Side-chain edits in a minibinder designed against a HicB-like antitoxin domain

The starting design is a 64-residue minibinder with three helices. It rests its second and third helices, and the loop between them, against the strands and an adjoining helix of its target, a HicB-like antitoxin of toxin-antitoxin system domain-containing protein from Gammaproteobacteria. All structures and binding outcomes described here are computed predictions, not measurements.

Target sequence: MWFTLGVETPKDKDSSYGIVVPALCNDRYSCYSASDSSKEIAAHSAEAIESILEEMLADGFDVLGLEDQGALAYREDEAYRFCDVWLQIEIDVSRYSGKSQRVNISLPESLLAVIDRKVENSDLYRDRSHFLAIAARNELC

Starting binder sequence: SLTDEEIEELAEAAVDLVPEDTPLEEAPQIIWYIIREKFKRYEKVQPIVNAAMKIFRARAEARQ

Backbone model:
Amino acid sequence: MWFTLGVETPKDKDSSYGIVVPALCNDRYSCYSASDSSKEIAAHSAEAIESILEEMLADGFDVLGLEDQGALAYREDEAYRFCDVWLQIEIDVSRYSGKSQRVNISLPESLLAVIDRKVENSDLYRDRSHFLAIAARNELC
Amino acid sequence: SLTDEEIEELAEAAVDLVPEDTPLEEAPQIIWYIIREKFKRYEKVQPIVNAAMKIFRARAEARQ
């Protein structure tokens, strides 16, 4: 996945590069990094992104649902006007996606019938597996 | 590289510098600036912010 980086360049030799990752900033998460050299921006950004992706995985957040809006959108956002340089970095998110595995489980037939009716009658659920994943995430919260 | 214990120590030190009445939505950015500009730490920044936010939230709840 490609992530846009907002960079605050240092004003003097005693200041640092500030790095923000807007695709990972929302009402629950924030993603920040820093560097004292431009050469380390990519490495420090990757470290910060992976730290937040690990938190999201532990919390059951849908990492595959993340969207990056691009630098042209973020530079117009007042929250990111402090950024004066915009970069991109590619991070392999597959280890944080919670890849689906086929498993065999046994559930009561009457419970399955209720689940299947709810899936059929709601656009919130793609299929039985999706319903069970949402329910499990909700219970683990 | 920083150990988990060093991260926790830096996180606690950062939270001690955050005003108690800081809104939860503003705290991560304040902690970020403390780590960068006061502590001069540029590695493991997000892990320190994560640990600091856990401490900050816990202290805010204890005041209610």

In the binder's second helix, W32 lies against target G18, I19, Y32 and F82, while Y33 and R36 both engage target E8. The binder's connecting loop places Y42 beside target A34, S35 and D36. In its third helix, Q46 reaches between a target strand and the target helix bearing A48, S51 and I52. Each mutant is made from, and compared with, the baseline, meaning the best design up to that point.

The first mutant, A14V+W32F, is predicted to reduce binding greatly. Binder position 14, in the first helix, has no steady contact with the target in the baseline. Binder W32, by contrast, covers a largely nonpolar patch and hydrogen-bonds to the backbone of target S33. Phenylalanine has a smaller ring and lacks the indole NH, which could weaken both interactions. However, the mutant cannot be placed reliably on the target, and this pair alone does not show which edit is responsible.

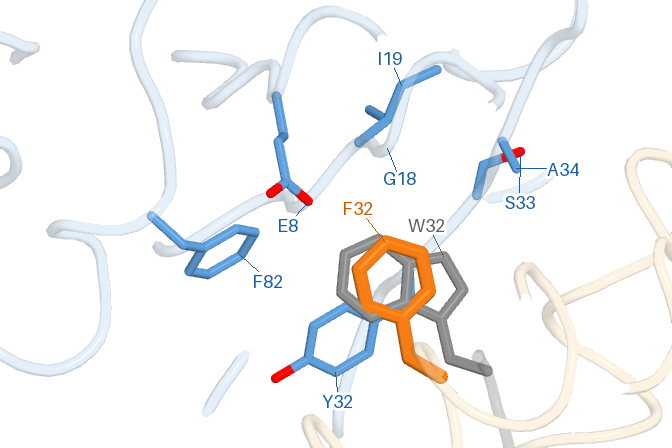
Close-up of W32F with target G18, I19, Y32, S33 and F82, showing the old side chain in gray, the new one in orange and target residues in blue. Each close-up shows one of several predicted models, with close polar atoms joined by dashes; some don't hold up in repeat predictions, and the text doesn't count them.

When Y42Q is put into the binder's connecting loop, predicted affinity for the target falls sharply. The tyrosine lies along target S16, A34, S35 and D36. Glutamine hydrogen-bonds to target D36 and keeps the backbone bond to target H44, but leaves the rest of that surface, and binder K44 stops resting against target E47. A flexible polar side chain may suit this site poorly, with its new hydrogen bonds failing to repay the cost of shedding water.

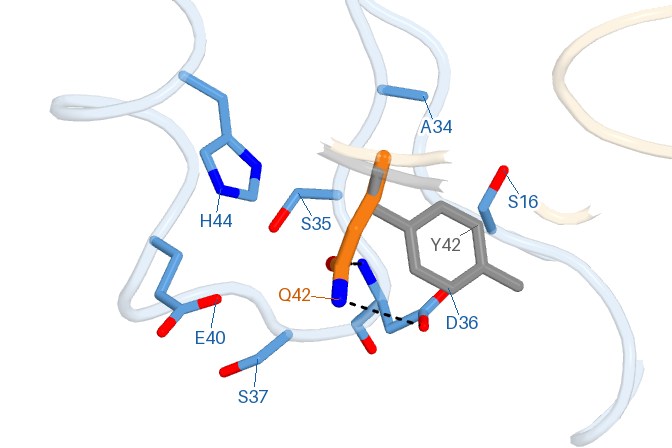
Close-up of Y42Q with target S16, A34, S35, D36 and H44.

The E43I+Q46Y substitutions are about neutral with respect to predicted affinity. Binder E43, in the loop, only grazes target H44 and E47, and isoleucine makes no lasting contact. Binder Q46 hydrogen-bonds to the backbone of target S30 and Y32, whereas tyrosine gives up those bonds and leans on target E47, A48 and S51. Binder P28 and Q29 gain contact with target Y32 and F82, respectively, while binder E37 and K40 lose hydrogen bonds. The gains and losses may roughly cancel.

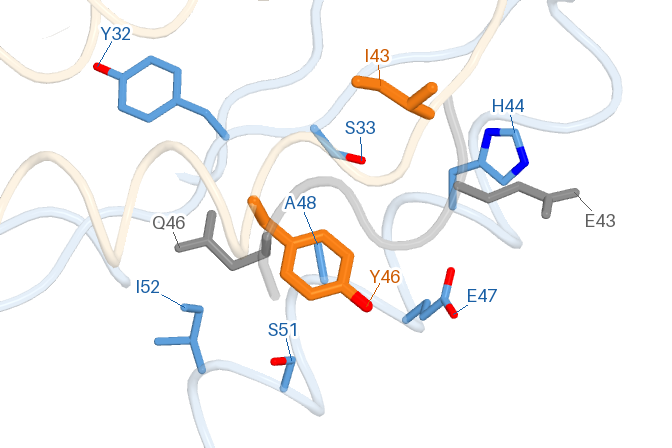
Close-up of Q46Y and E43I with target Y32, H44, E47, A48 and S51.

If the binder undergoes E37K+R57H, its complex with the target is expected to form about as readily. Binder E37, in the second helix, hydrogen-bonds to target S16, and the lysine merely brushes target S15. Binder R57, in the third helix, has a marginal contact with target R28 that histidine does not keep. Neither original interaction appears essential, and the starting design remains the baseline.

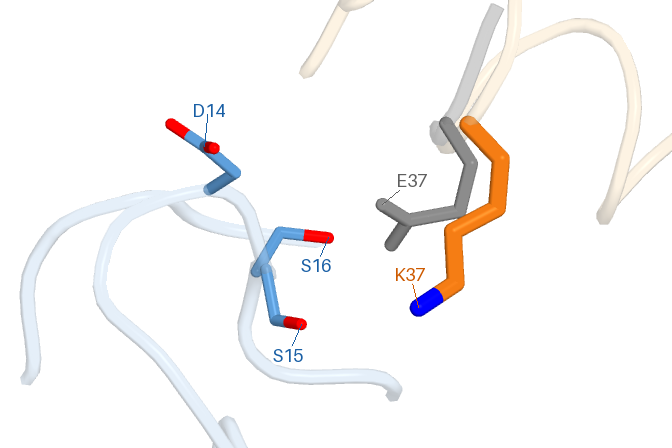
Close-up of E37K with target D14, S15 and S16.

Modelled binding under Q46N is preserved. The shorter amide stays close to target C31, A48 and I52 and still hydrogen-bonds to the backbone of target Y32, but no longer reaches target S30 or S51. Binder N50 also loses its bond to target S51. The site seems not to need the full reach of glutamine, although shortening it offers no advantage.

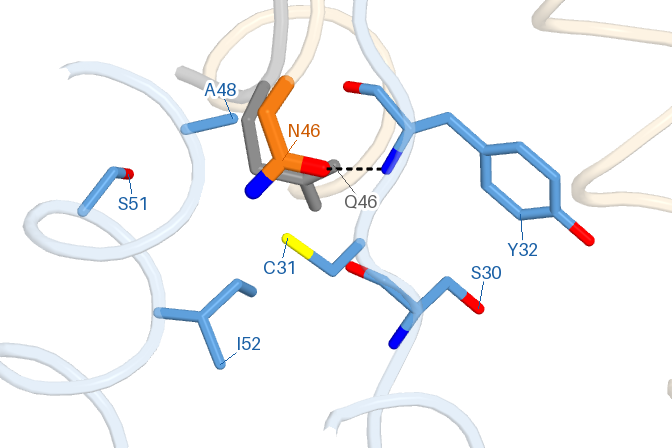
Close-up of Q46N with target S30, C31, Y32, A48, S51 and I52.

Following Y33R, the complex is predicted to be more stable. In the binder's second helix, the tyrosine's hydrogen bond to target E8 gives way to a salt bridge. That strand glutamate already pairs with binder R36, so it now has an arginine partner on successive helical turns. The added charge attraction plausibly explains the gain, which comes even though binder E37 loses its bonds to target S16. Y33R is carried forward in the new baseline.

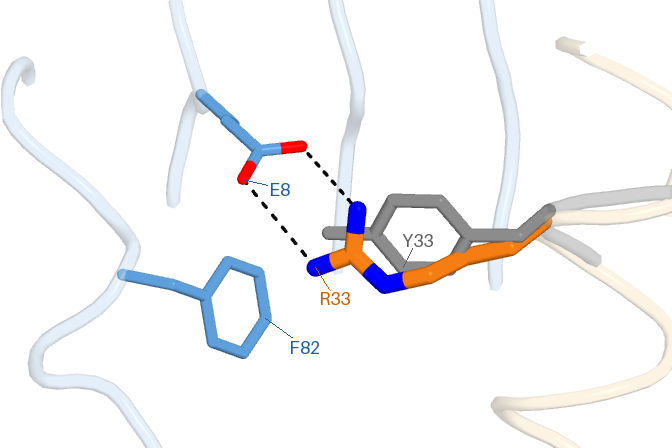
Close-up of Y33R with target E8 and F82.

The effect of E43D+V45I is to reduce predicted binding. Aspartate at binder position 43 remains as peripheral as glutamate, just skimming target H44 and E47. At the start of the binder's third helix, isoleucine extends the valine's contact with target S33 to A34, while binder R36 loses contact with target G18. The extra bulk may shift how the binder sits on the strands, but the effects of the two edits cannot be separated.

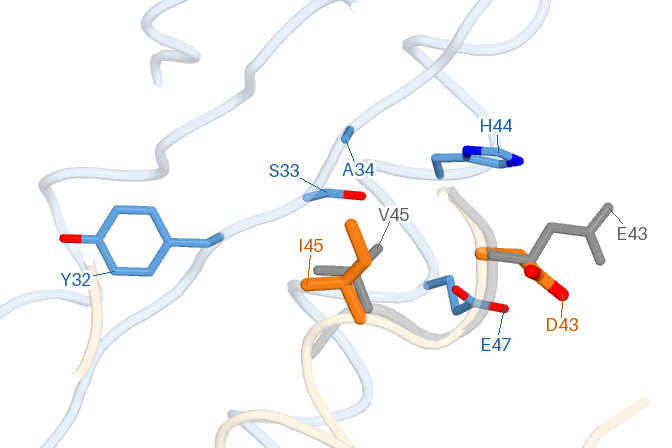
Close-up of V45I and E43D with target S33, A34, H44 and E47.

With Q46D in the binder, computed affinity holds. Aspartate loses the glutamine's hydrogen bonds to the target backbone and touches only target A48. Elsewhere, binder P28, Q29 and E43 settle against target Y32, F82 and H44, respectively, while binder R36, Y42 and K44 give up some contact. The interface appears able to adjust around a less engaged position 46.

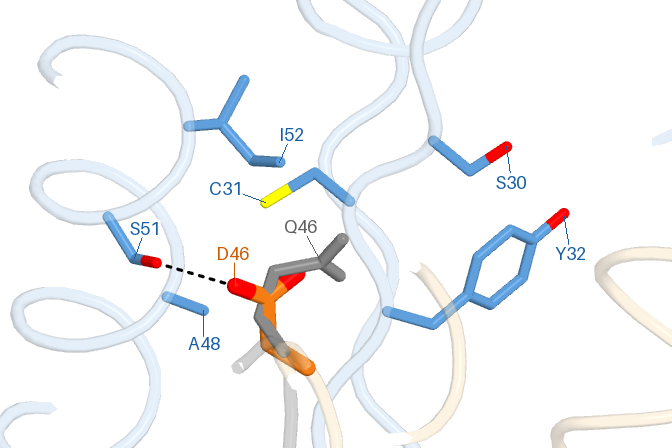
Close-up of Q46D with target S30, C31, Y32, A48, S51 and I52.

The E43M+Q46I substitutions greatly reduce predicted affinity. Methionine at binder position 43 makes no steady contact. Isoleucine fits against target C31, Y32, A48 and I52 without the glutamine's hydrogen bonds, and binder Y42 withdraws from target S16, S35 and D36. Missing bonds at position 46 are an unlikely sole cause, since the tyrosine and aspartate mutants also lack them. A branched nonpolar side chain beside the target strand may displace the binder's loop, although methionine could also contribute.

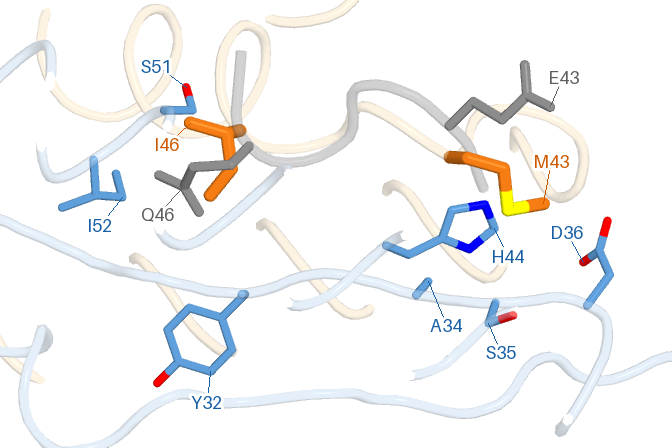
Close-up of Q46I and E43M with target Y32, S35, D36, H44 and I52.

If the binder undergoes Y42A+P47L, the complex is predicted to form more readily. Alanine in the loop keeps contact with target A34 and S35 and the backbone bond to target H44, while giving up target S16 and D36. In the third helix, leucine sits more loosely against target S51 than proline does. Binder P28 gains contact with target Y32 and binder N50 bonds to target E55, but binder K54 loses a salt bridge to that glutamate and binder E37 approaches the like-charged target E8.

These mixed changes do not readily explain the gain. A compact residue at position 42 may let the loop settle, or replacing proline may relax the helix, and neither edit is tested alone. Both join Y33R in the new baseline.

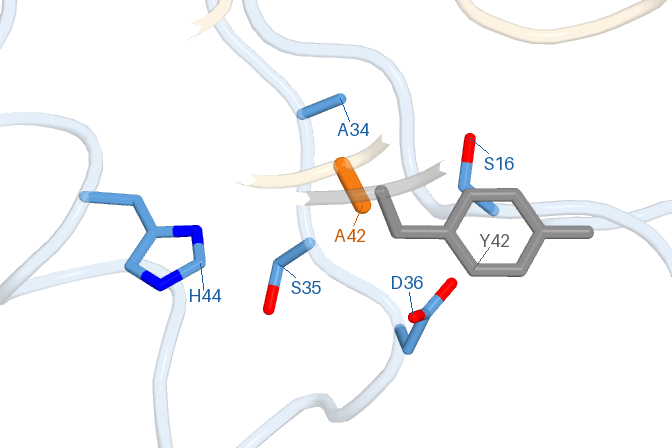
Close-up of Y42A with target S16, A34, S35, D36 and H44.

Predicted binding under Q46D+F56Y is essentially preserved. Position 56, in the binder's third helix, has no steady target contact with either ring. At position 46, aspartate retains contact with target A48, and its main chain hydrogen-bonds to that of target Y32, a bond that needs no particular side chain. Binder Q29, A42 and V45 gain contacts with target F82, D36 and A34, respectively, perhaps offsetting the loss of the glutamine's interactions.

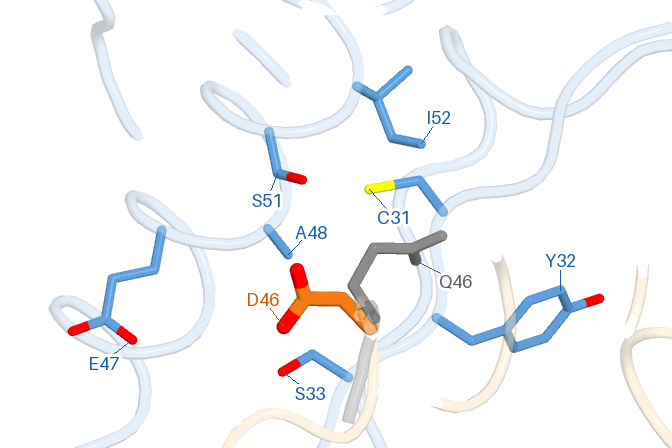
Close-up of Q46D with target C31, Y32, A48 and I52.

Following I34L, the modelled complex is about equally stable. Although this position lies in the binder's second helix between the interface arginines, neither residue steadily touches the target. Exchanging one nonpolar side chain for another of equal size probably leaves the binding face intact.

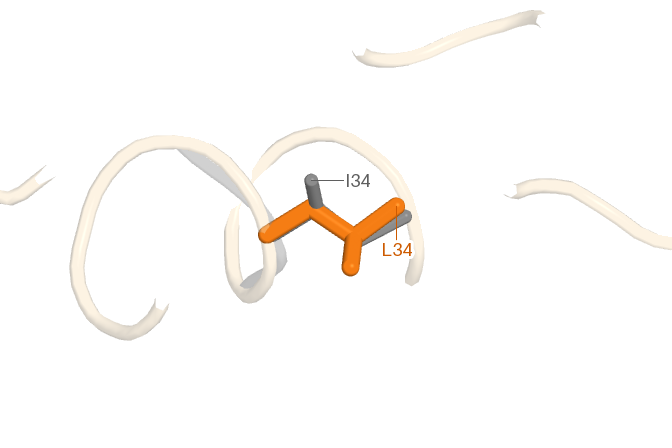
Close-up of I34L, with no target residue near enough to be drawn.

Q46D alone, now on the baseline containing A42 and L47, leaves predicted binding much as it was. Aspartate again trades the glutamine's wider contacts for a main-chain bond to target Y32 and contact with target A48. Binder A42 shifts from target A34 toward D36, and binder K40 and N50 lose their bonds to target D14 and E55. The similar outcome with and without F56Y suggests that the added hydroxyl matters little.

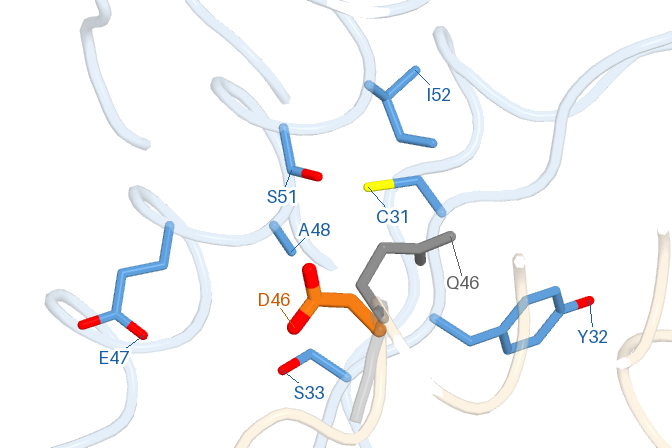
Close-up of Q46D with target C31, Y32, A48 and I52.

When E61A is introduced, predicted affinity holds. This position is near the end of the binder's third helix and makes no persistent target contact before or after the edit, so its negative charge appears dispensable.

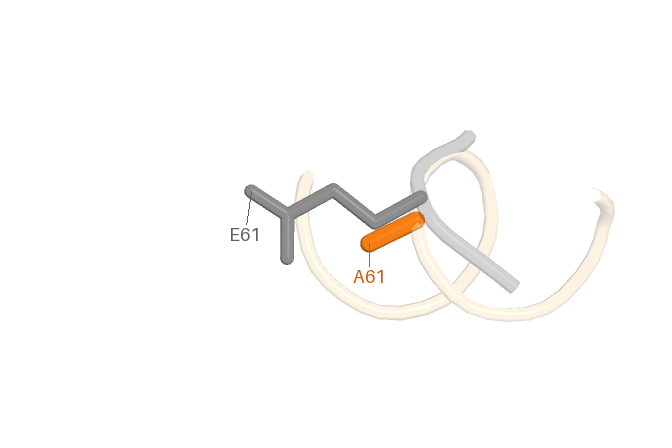
Close-up of E61A, with no target residue near enough to be drawn.

The A14V+Q46D substitutions are roughly neutral for predicted affinity. Binder V14 stays clear of the target, and binder D46 again touches target A48 and bonds through its main chain to target Y32. Since adding A14V to Q46D makes little difference here, W32F is the likelier cause of the large loss in the first mutant, although the baselines differ.

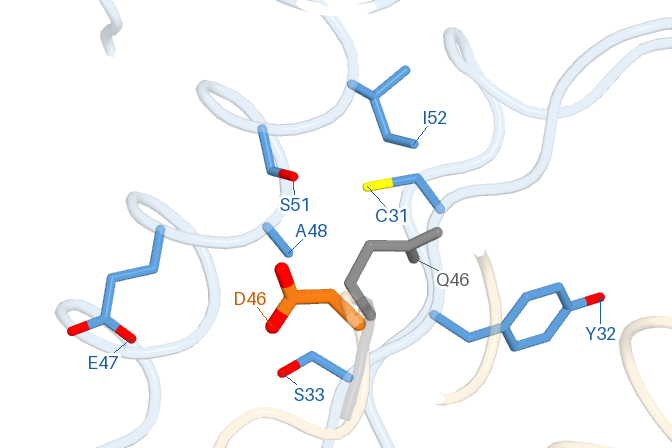
Close-up of Q46D with target C31, Y32, A48 and I52.

If the binder undergoes D4E, the complex is expected to form about as readily. The edit lengthens an acidic side chain in the binder's first helix without changing its charge, and neither form makes steady contact with the target.

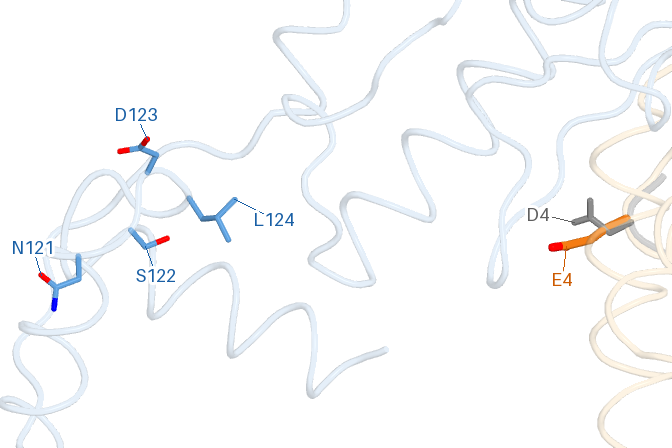
Close-up of D4E with target N121, S122, D123 and L124.

Computed binding under T3S is preserved. Both residues offer a hydroxyl in the loop preceding the binder's first helix, and neither steadily contacts the target, so the missing methyl group probably has no role at the interface.

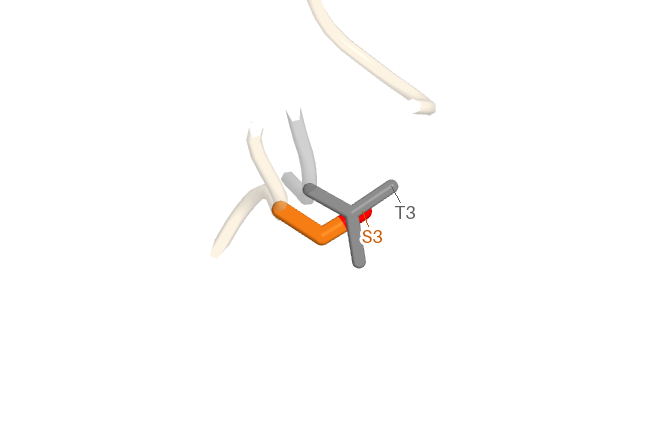
Close-up of T3S, with no target residue near enough to be drawn.

The best design overall carries Y33R+Y42A+P47L. It is predicted to bind better than the starting design, and its interface is modelled with confidence.

Final binder sequence: SLTDEEIEELAEAAVDLVPEDTPLEEAPQIIWRIIREKFKRAEKVQLIVNAAMKIFRARAEARQ

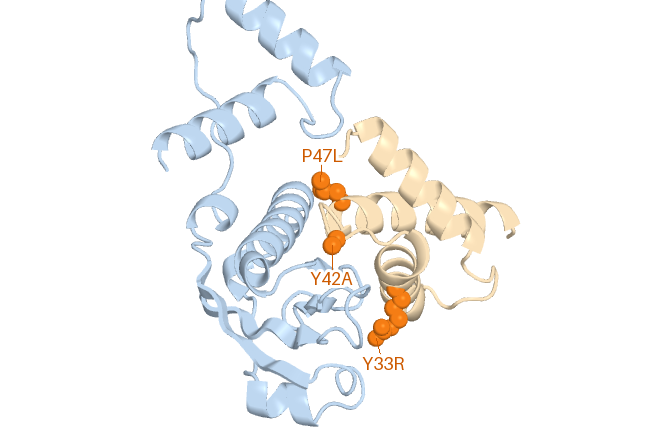
The whole final complex, with the target in pale blue, the binder in pale orange and side chains that differ from the start as orange spheres.

The predictions favor a binder anchored on the target's strands by its second helix. Tryptophan at binder position 32 covers the patch around target I19, Y32 and F82 and bonds to the backbone of target S33, while arginines at binder positions 33 and 36 pair with target E8. The connecting loop holds a backbone bond to target H44, and the preferred combination is a small alanine at binder position 42 with leucine at 47. Binder position 46 is permissive, accepting glutamine, asparagine, aspartate or, alongside E43I, tyrosine.

The predictions argue against glutamine at binder position 42, against E43D+V45I and E43M+Q46I as combinations, and, by inference, against shrinking binder W32 to phenylalanine. Edits confined to positions away from the interface bring no predicted gain.